Student: On this target, a Pseudomonadota protein annotated as "transposase and inactivated derivatives", one loop aspartate is surrounded by arginines and a tyrosine from the starting nanobody.

The target is: MARLARVVIPGHPHHVTQRGNGRARTFFEDGDYALYRDLLAANCKAADVQVWAWCLMPNHVHLILVPSDPDGLRRALARVHRSYAGAIQARRKRTGHFWILR

The nanobody is: QVQLQESGGGLVQAGGSLRLSCAASGITIGRARSAWYRQTPGKQRERIAIIHILGSTYYVDSVKGRFTISRDDAKNTMYLQMNSLIPEDTAVYYCNLREYEGFNFVDFWGRGTQVTVSS

How should I read the results?

Tutor: Every structure and every effect on binding comes from a computer prediction, not a measurement. Numbering runs sequentially along each chain, without an antibody scheme. Your aspartate is target D48. Each mutant is compared with the baseline, the best design so far.

Student: Binder F103, in CDR3, lies against target R37, L40, A41, V51 and W54. What does F103Y do?

Tutor: The predicted effect is neutral. Tyrosine keeps most of that packing and hydrogen-bonds to the R37 backbone. Either ring seems to suit this largely hydrophobic patch, and F103 stays.

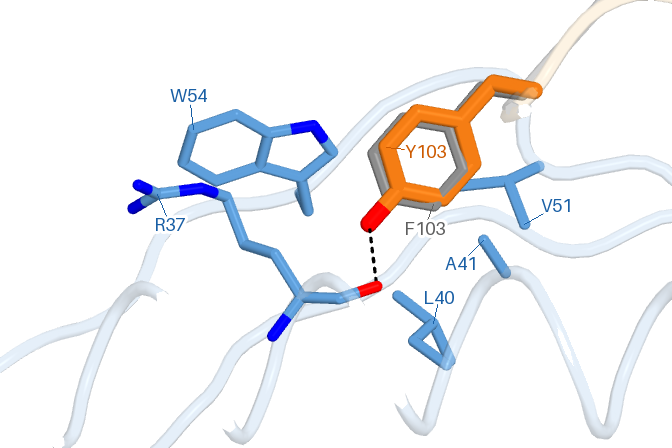
F103Y beside target R37, L40, A41, V51 and W54, with the old side chain gray, the new one orange and target residues blue. Only one of the repeated predictions is pictured each time, with dashes for its possible hydrogen bonds; the text counts only contacts that most of the models share.

Student: Binder R33, in CDR1, forms a salt bridge with target D48. What about R33Y?

Tutor: The calculation strongly disfavors it and finds no reliable binding arrangement. Tyrosine cannot supply the positive charge, so that bridge probably helps anchor the nanobody. R33 stays.

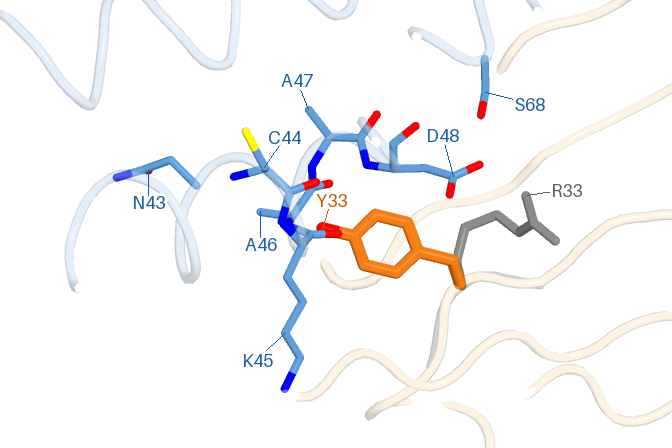
R33Y, overlaid on the baseline's pose, near target K45, A46, A47 and D48.

Student: In CDR2, binder L54 rests on target A46. And L54D?

Tutor: By the model, this mutant is more likely to bind, and it becomes the baseline. D54 forms salt bridges with target R75 and R79 and a backbone hydrogen bond with A46, while binder S56 gains a hydrogen bond to R75. The carboxylate likely exploits positive charges that leucine leaves unused.

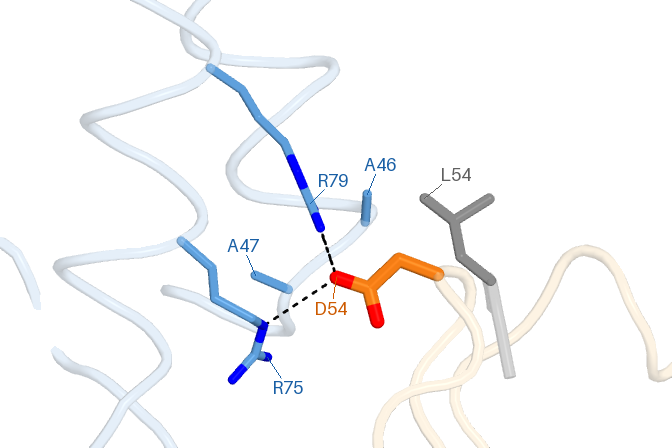
L54D with target A46, A47, R75 and R79.

Student: Nearby, binder H52 touches target A47 and hydrogen-bonds to D69. How does H52V fare?

Tutor: The predicted effect is positive, so V52 is carried forward. It gives up the D69 bond but packs against A47 and D48, and binder I53 gains a backbone hydrogen bond with A46. A smaller side chain may let CDR2 settle closer.

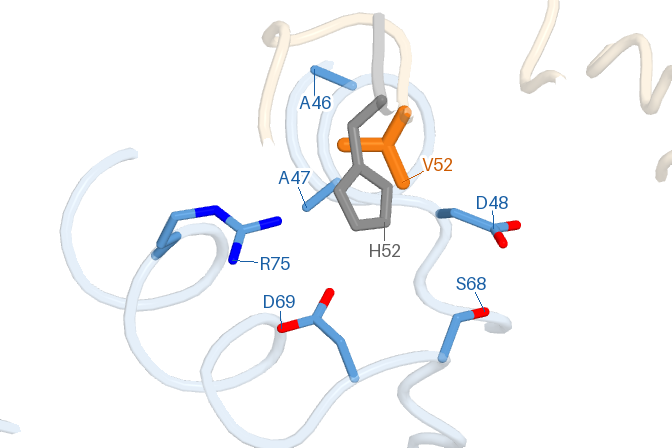
H52V among target A46, A47, D48 and D69.

Student: Binder Y100, in CDR3, leans on target K45 and D48 and hydrogen-bonds to D48. What happens with Y100I?

Tutor: It is far less likely to bind, by the model, so Y100 remains. Isoleucine still packs on K45 and makes a backbone hydrogen bond with it, but loses D48. It presumably lacks the reach and the hydroxyl needed there.

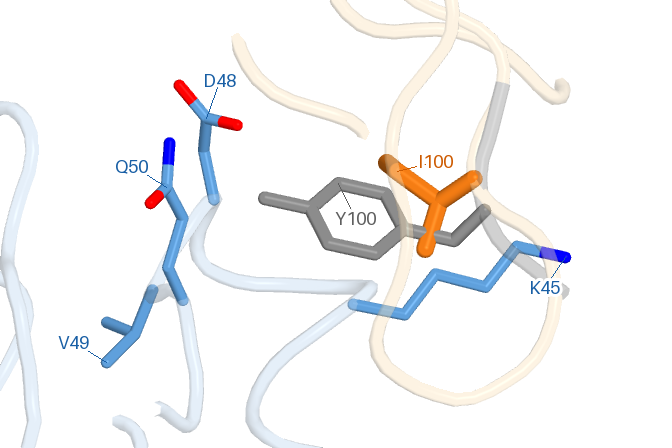
Y100I with target K45, D48, V49 and Q50.

Student: What about F105Y, where the binder's CDR3 ring sits against target Q50?

Tutor: The calculation shows no real preference, and the baseline stands. Tyrosine keeps the packing and adds a hydrogen bond to Q50, which may only repay the cost of taking those polar groups out of water.

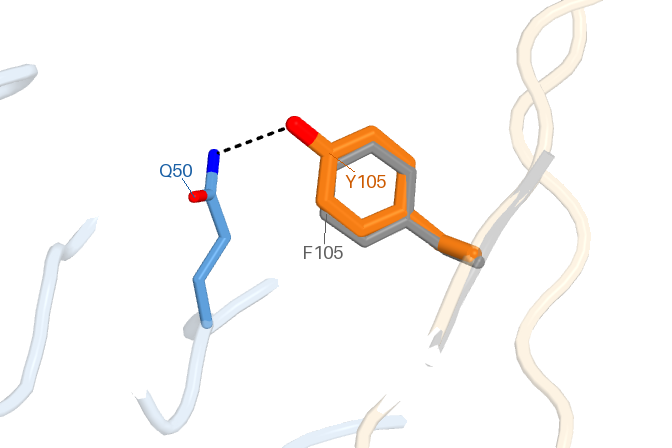
F105Y beside target Q50.

Student: Now R31D, R33F, I53F and R98Y together. Binder R31 grazes target K45, I53 contacts K45 and A46, and R33 and R98 both pair with D48. What follows?

Tutor: The predicted effect is strongly negative, with no dependable pose, and nothing is kept. Removing both positive partners of D48 is a plausible cause, given R33Y, but the substitutions cannot be separated.

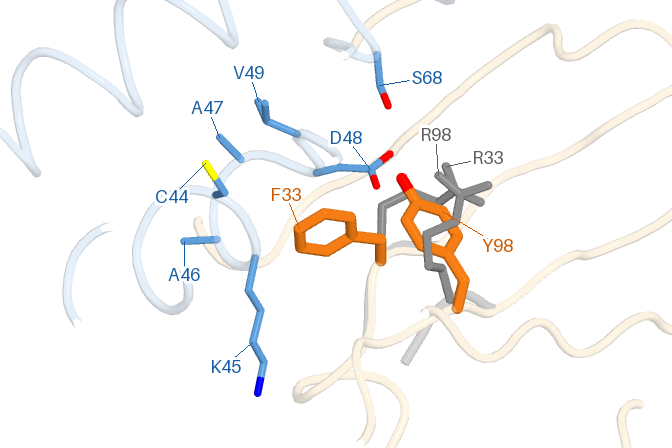
R33F and R98Y, overlaid on the baseline's pose, around target K45, A47, D48 and V49.

Student: And G30S, V52H, I53R and G102F? Binder G30 has no stable contact, V52 touches target A47 and D48, I53 meets K45 and A46, and G102 brushes A41.

Tutor: This mutant is heavily disfavored by the calculation and dropped. H52 recovers the D69 bond and F102 packs on A41, but R53 puts positive charge beside K45, and binder D54 loses its A46 backbone bond and R79 packing. Repulsion and crowding in CDR2 may both contribute.

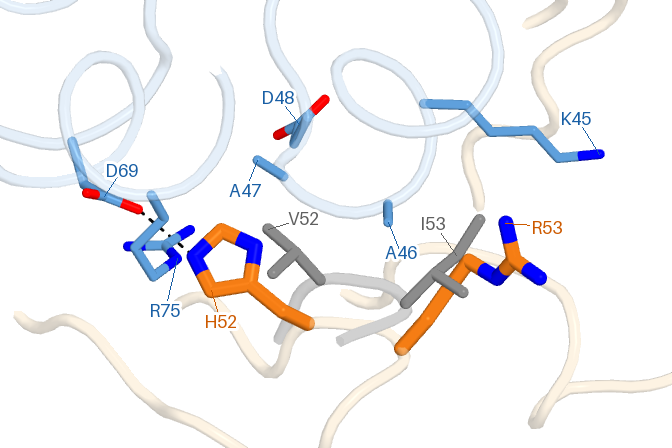
V52H and I53R near target K45, A46, D48 and D69.

Student: Take V52S, I53T, Y100W and F105Y. Between them, the old residues cover target K45 through D48, plus Q50. How does that go?

Tutor: The model makes it less likely to bind, so the baseline holds. S52 touches A47, T53 hydrogen-bonds to the A46 backbone, and Y105 to Q50. W100 spreads over K45, D48, V49 and Q50 without the hydrogen bond to D48. That loss, or the lost packing at 53, could be responsible.

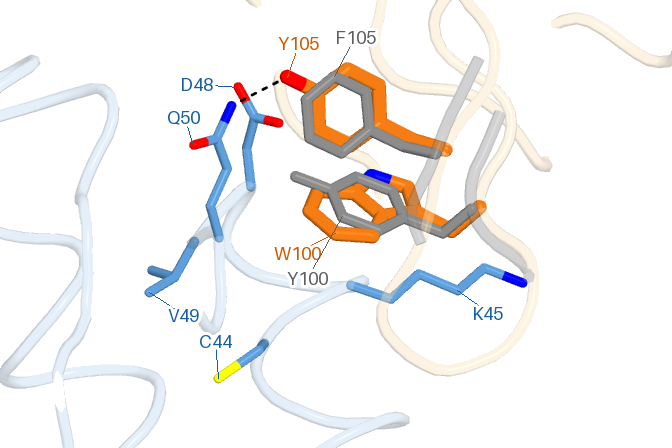
Y100W and F105Y with target K45, D48, V49 and Q50.

Student: What about I53L alone, at the binder position that packs on target K45 and A46?

Tutor: The prediction is essentially unchanged. Leucine preserves the packing and the backbone bond with A46, suggesting that the exact branching matters little. I53 stays.

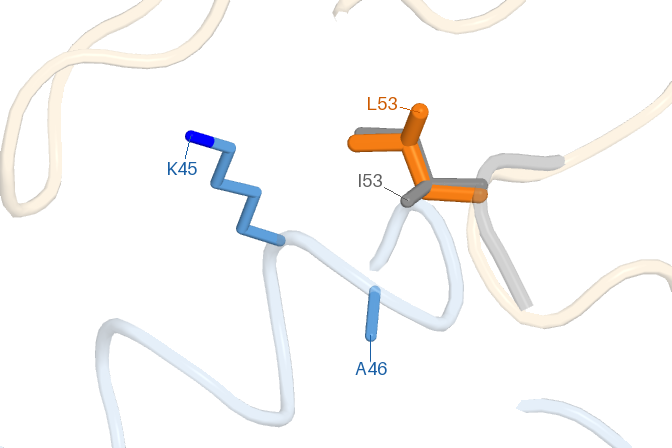
I53L against target K45 and A46.

Student: Binder D54 engages target A46, R75 and R79. With V52 now present, what does D54L do?

Tutor: The predicted effect is large and negative, so D54 is retained. Leucine keeps only the A46 packing, while binder S56 loses its R75 bond and V52 its D48 contact. The salt bridges appear to position the surrounding loop too.

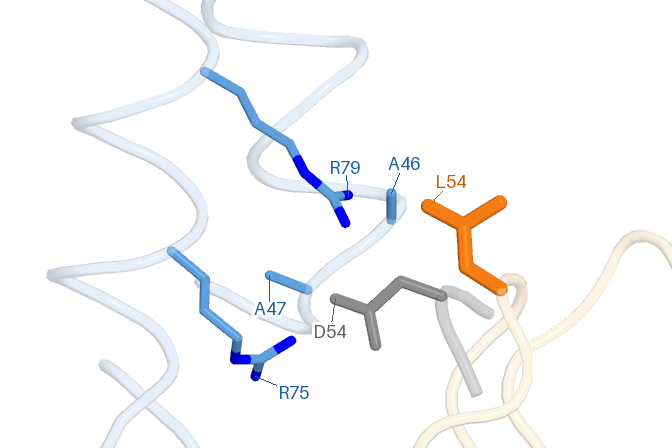
D54L with target A46, A47, R75 and R79.

Student: Consider R31D, V52S, G102R and F105Y. Binder R31 and G102 only skim target K45 and A41, V52 touches A47 and D48, and F105 meets Q50. What is the verdict?

Tutor: The calculation favors this mutant, and all four enter the baseline. R102 forms a salt bridge with target D38, despite lying near the positive R37. D31 still only skims K45, S52 touches A47, and Y105 packs on Q50. Binder R98 loses its D48 bridge. The D38 pairing is a tempting explanation, but no mutant isolates it.

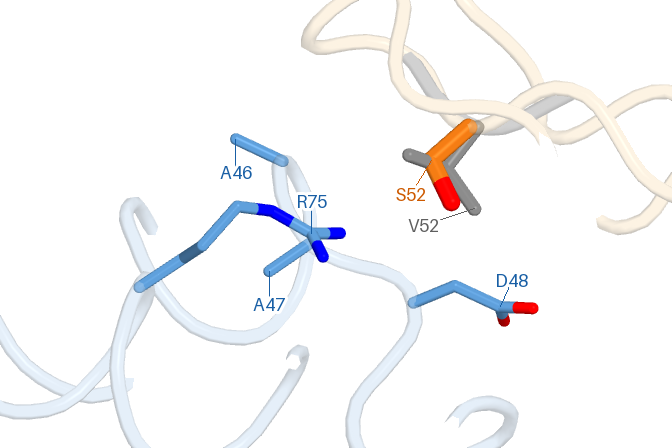
V52S near target A46, A47, D48 and R75.

Student: Binder S52 now sits on target A47. How about S52P?

Tutor: Binding looks about equally likely, by the model, and S52 remains. Proline touches A47 and D48, and binder S56 gains packing on R75. Compact residues of differing chemistry seem to fit here.

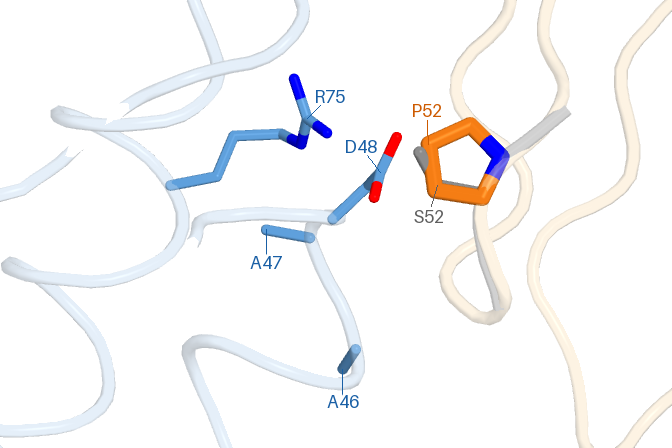
S52P near target A46, A47, D48 and R75.

Student: In CDR3, binder R98 now has only glancing contact with target D48 and Q50. What does R98M do?

Tutor: It is sharply disfavored by the calculation, so R98 stays. Methionine makes the same faint contacts, which do not explain the result. Elsewhere, Y105 gains a hydrogen bond to the target V51 backbone, but CDR2 loses contacts with A46, A47 and R79. Arginine may help through longer-range attraction or by supporting the loops.

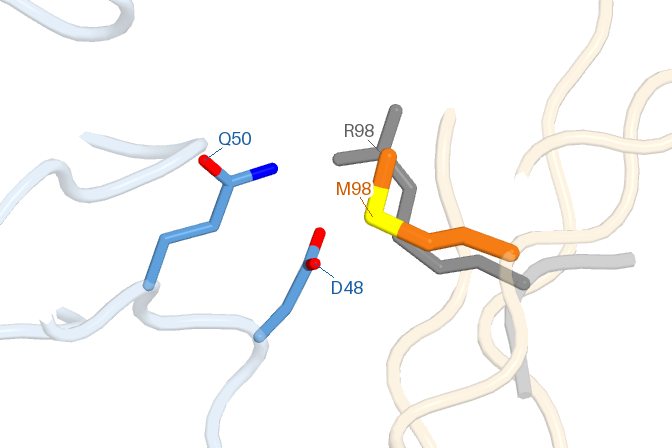
R98M beside target D48 and Q50.

Student: And D54N, replacing the binder aspartate that contacts target A46 and pairs with R75 and R79?

Tutor: The predicted effect is negative, and D54 is kept. Asparagine loses the salt bridges and hardly reaches A46, while neighboring S52 and I53 lose their hold on A47 and A46. Its shape resembles aspartate's, so charge is probably what matters.

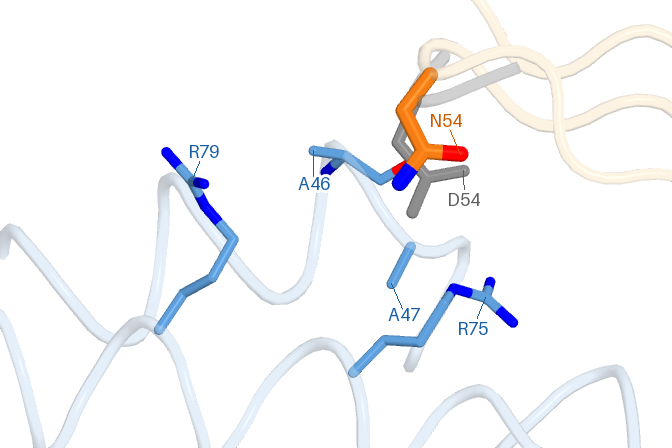
D54N with target A46, A47, R75 and R79.

Student: What about R33M, I50V, R102K and F103L? Binder R33 pairs with target D48, I50 in CDR2 touches S68, R102 pairs with D38, and F103 covers the patch around W54.

Tutor: By the model, binding is much less likely, and no trustworthy pose emerges. Losing R33's charge fits the earlier pattern, though the other substitutions may contribute. None is adopted.

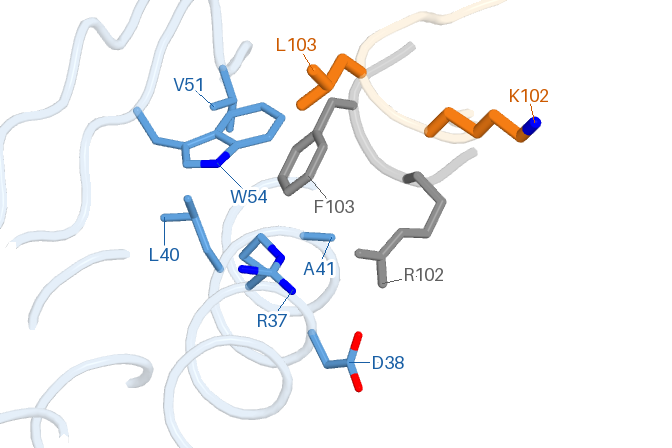
F103L and R102K, overlaid on the baseline's pose, near target R37, D38, L40, A41, V51 and W54.

Student: Which design is best overall?

Tutor: The one carrying R31D, H52S, L54D, G102R and F105Y. It is strongly favored over the start by the calculation, and its predicted interface is confident.

Its sequence is: QVQLQESGGGLVQAGGSLRLSCAASGITIGDARSAWYRQTPGKQRERIAIISIDGSTYYVDSVKGRFTISRDDAKNTMYLQMNSLIPEDTAVYYCNLREYERFNYVDFWGRGTQVTVSS

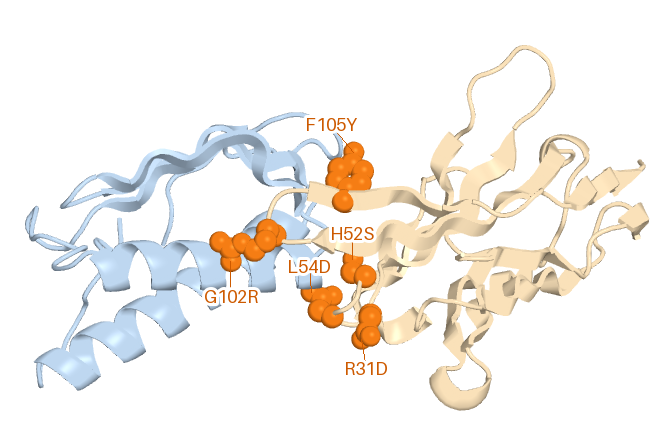
The final complex, with the target pale blue, the binder pale orange and side chains that differ from the start as orange spheres.

Student: So what does this target want from a binder?

Tutor: The predictions favor well-placed charges. Target D48 wants arginine at binder 33 and tyrosine at 100, and arginine at 98 matters even without a salt bridge. Target R75 and R79 want a negative partner, supplied by aspartate at 54. Arginine at 102 pairs with target D38, though its own contribution is uncertain.

Around those charges, the model prefers a compact residue at 52 and accepts isoleucine or leucine at 53. Phenylalanine and tyrosine do equally well at 103, against the hydrophobic patch, and at 105, against Q50. Binder R47, I50 and Y58 contact the target loop from S68 to P70, but none is varied alone.

The predictions argue against removing the charge at 33, 54 or 98, replacing Y100 with an aliphatic residue and, more tentatively, putting a positive residue at 53 beside target K45.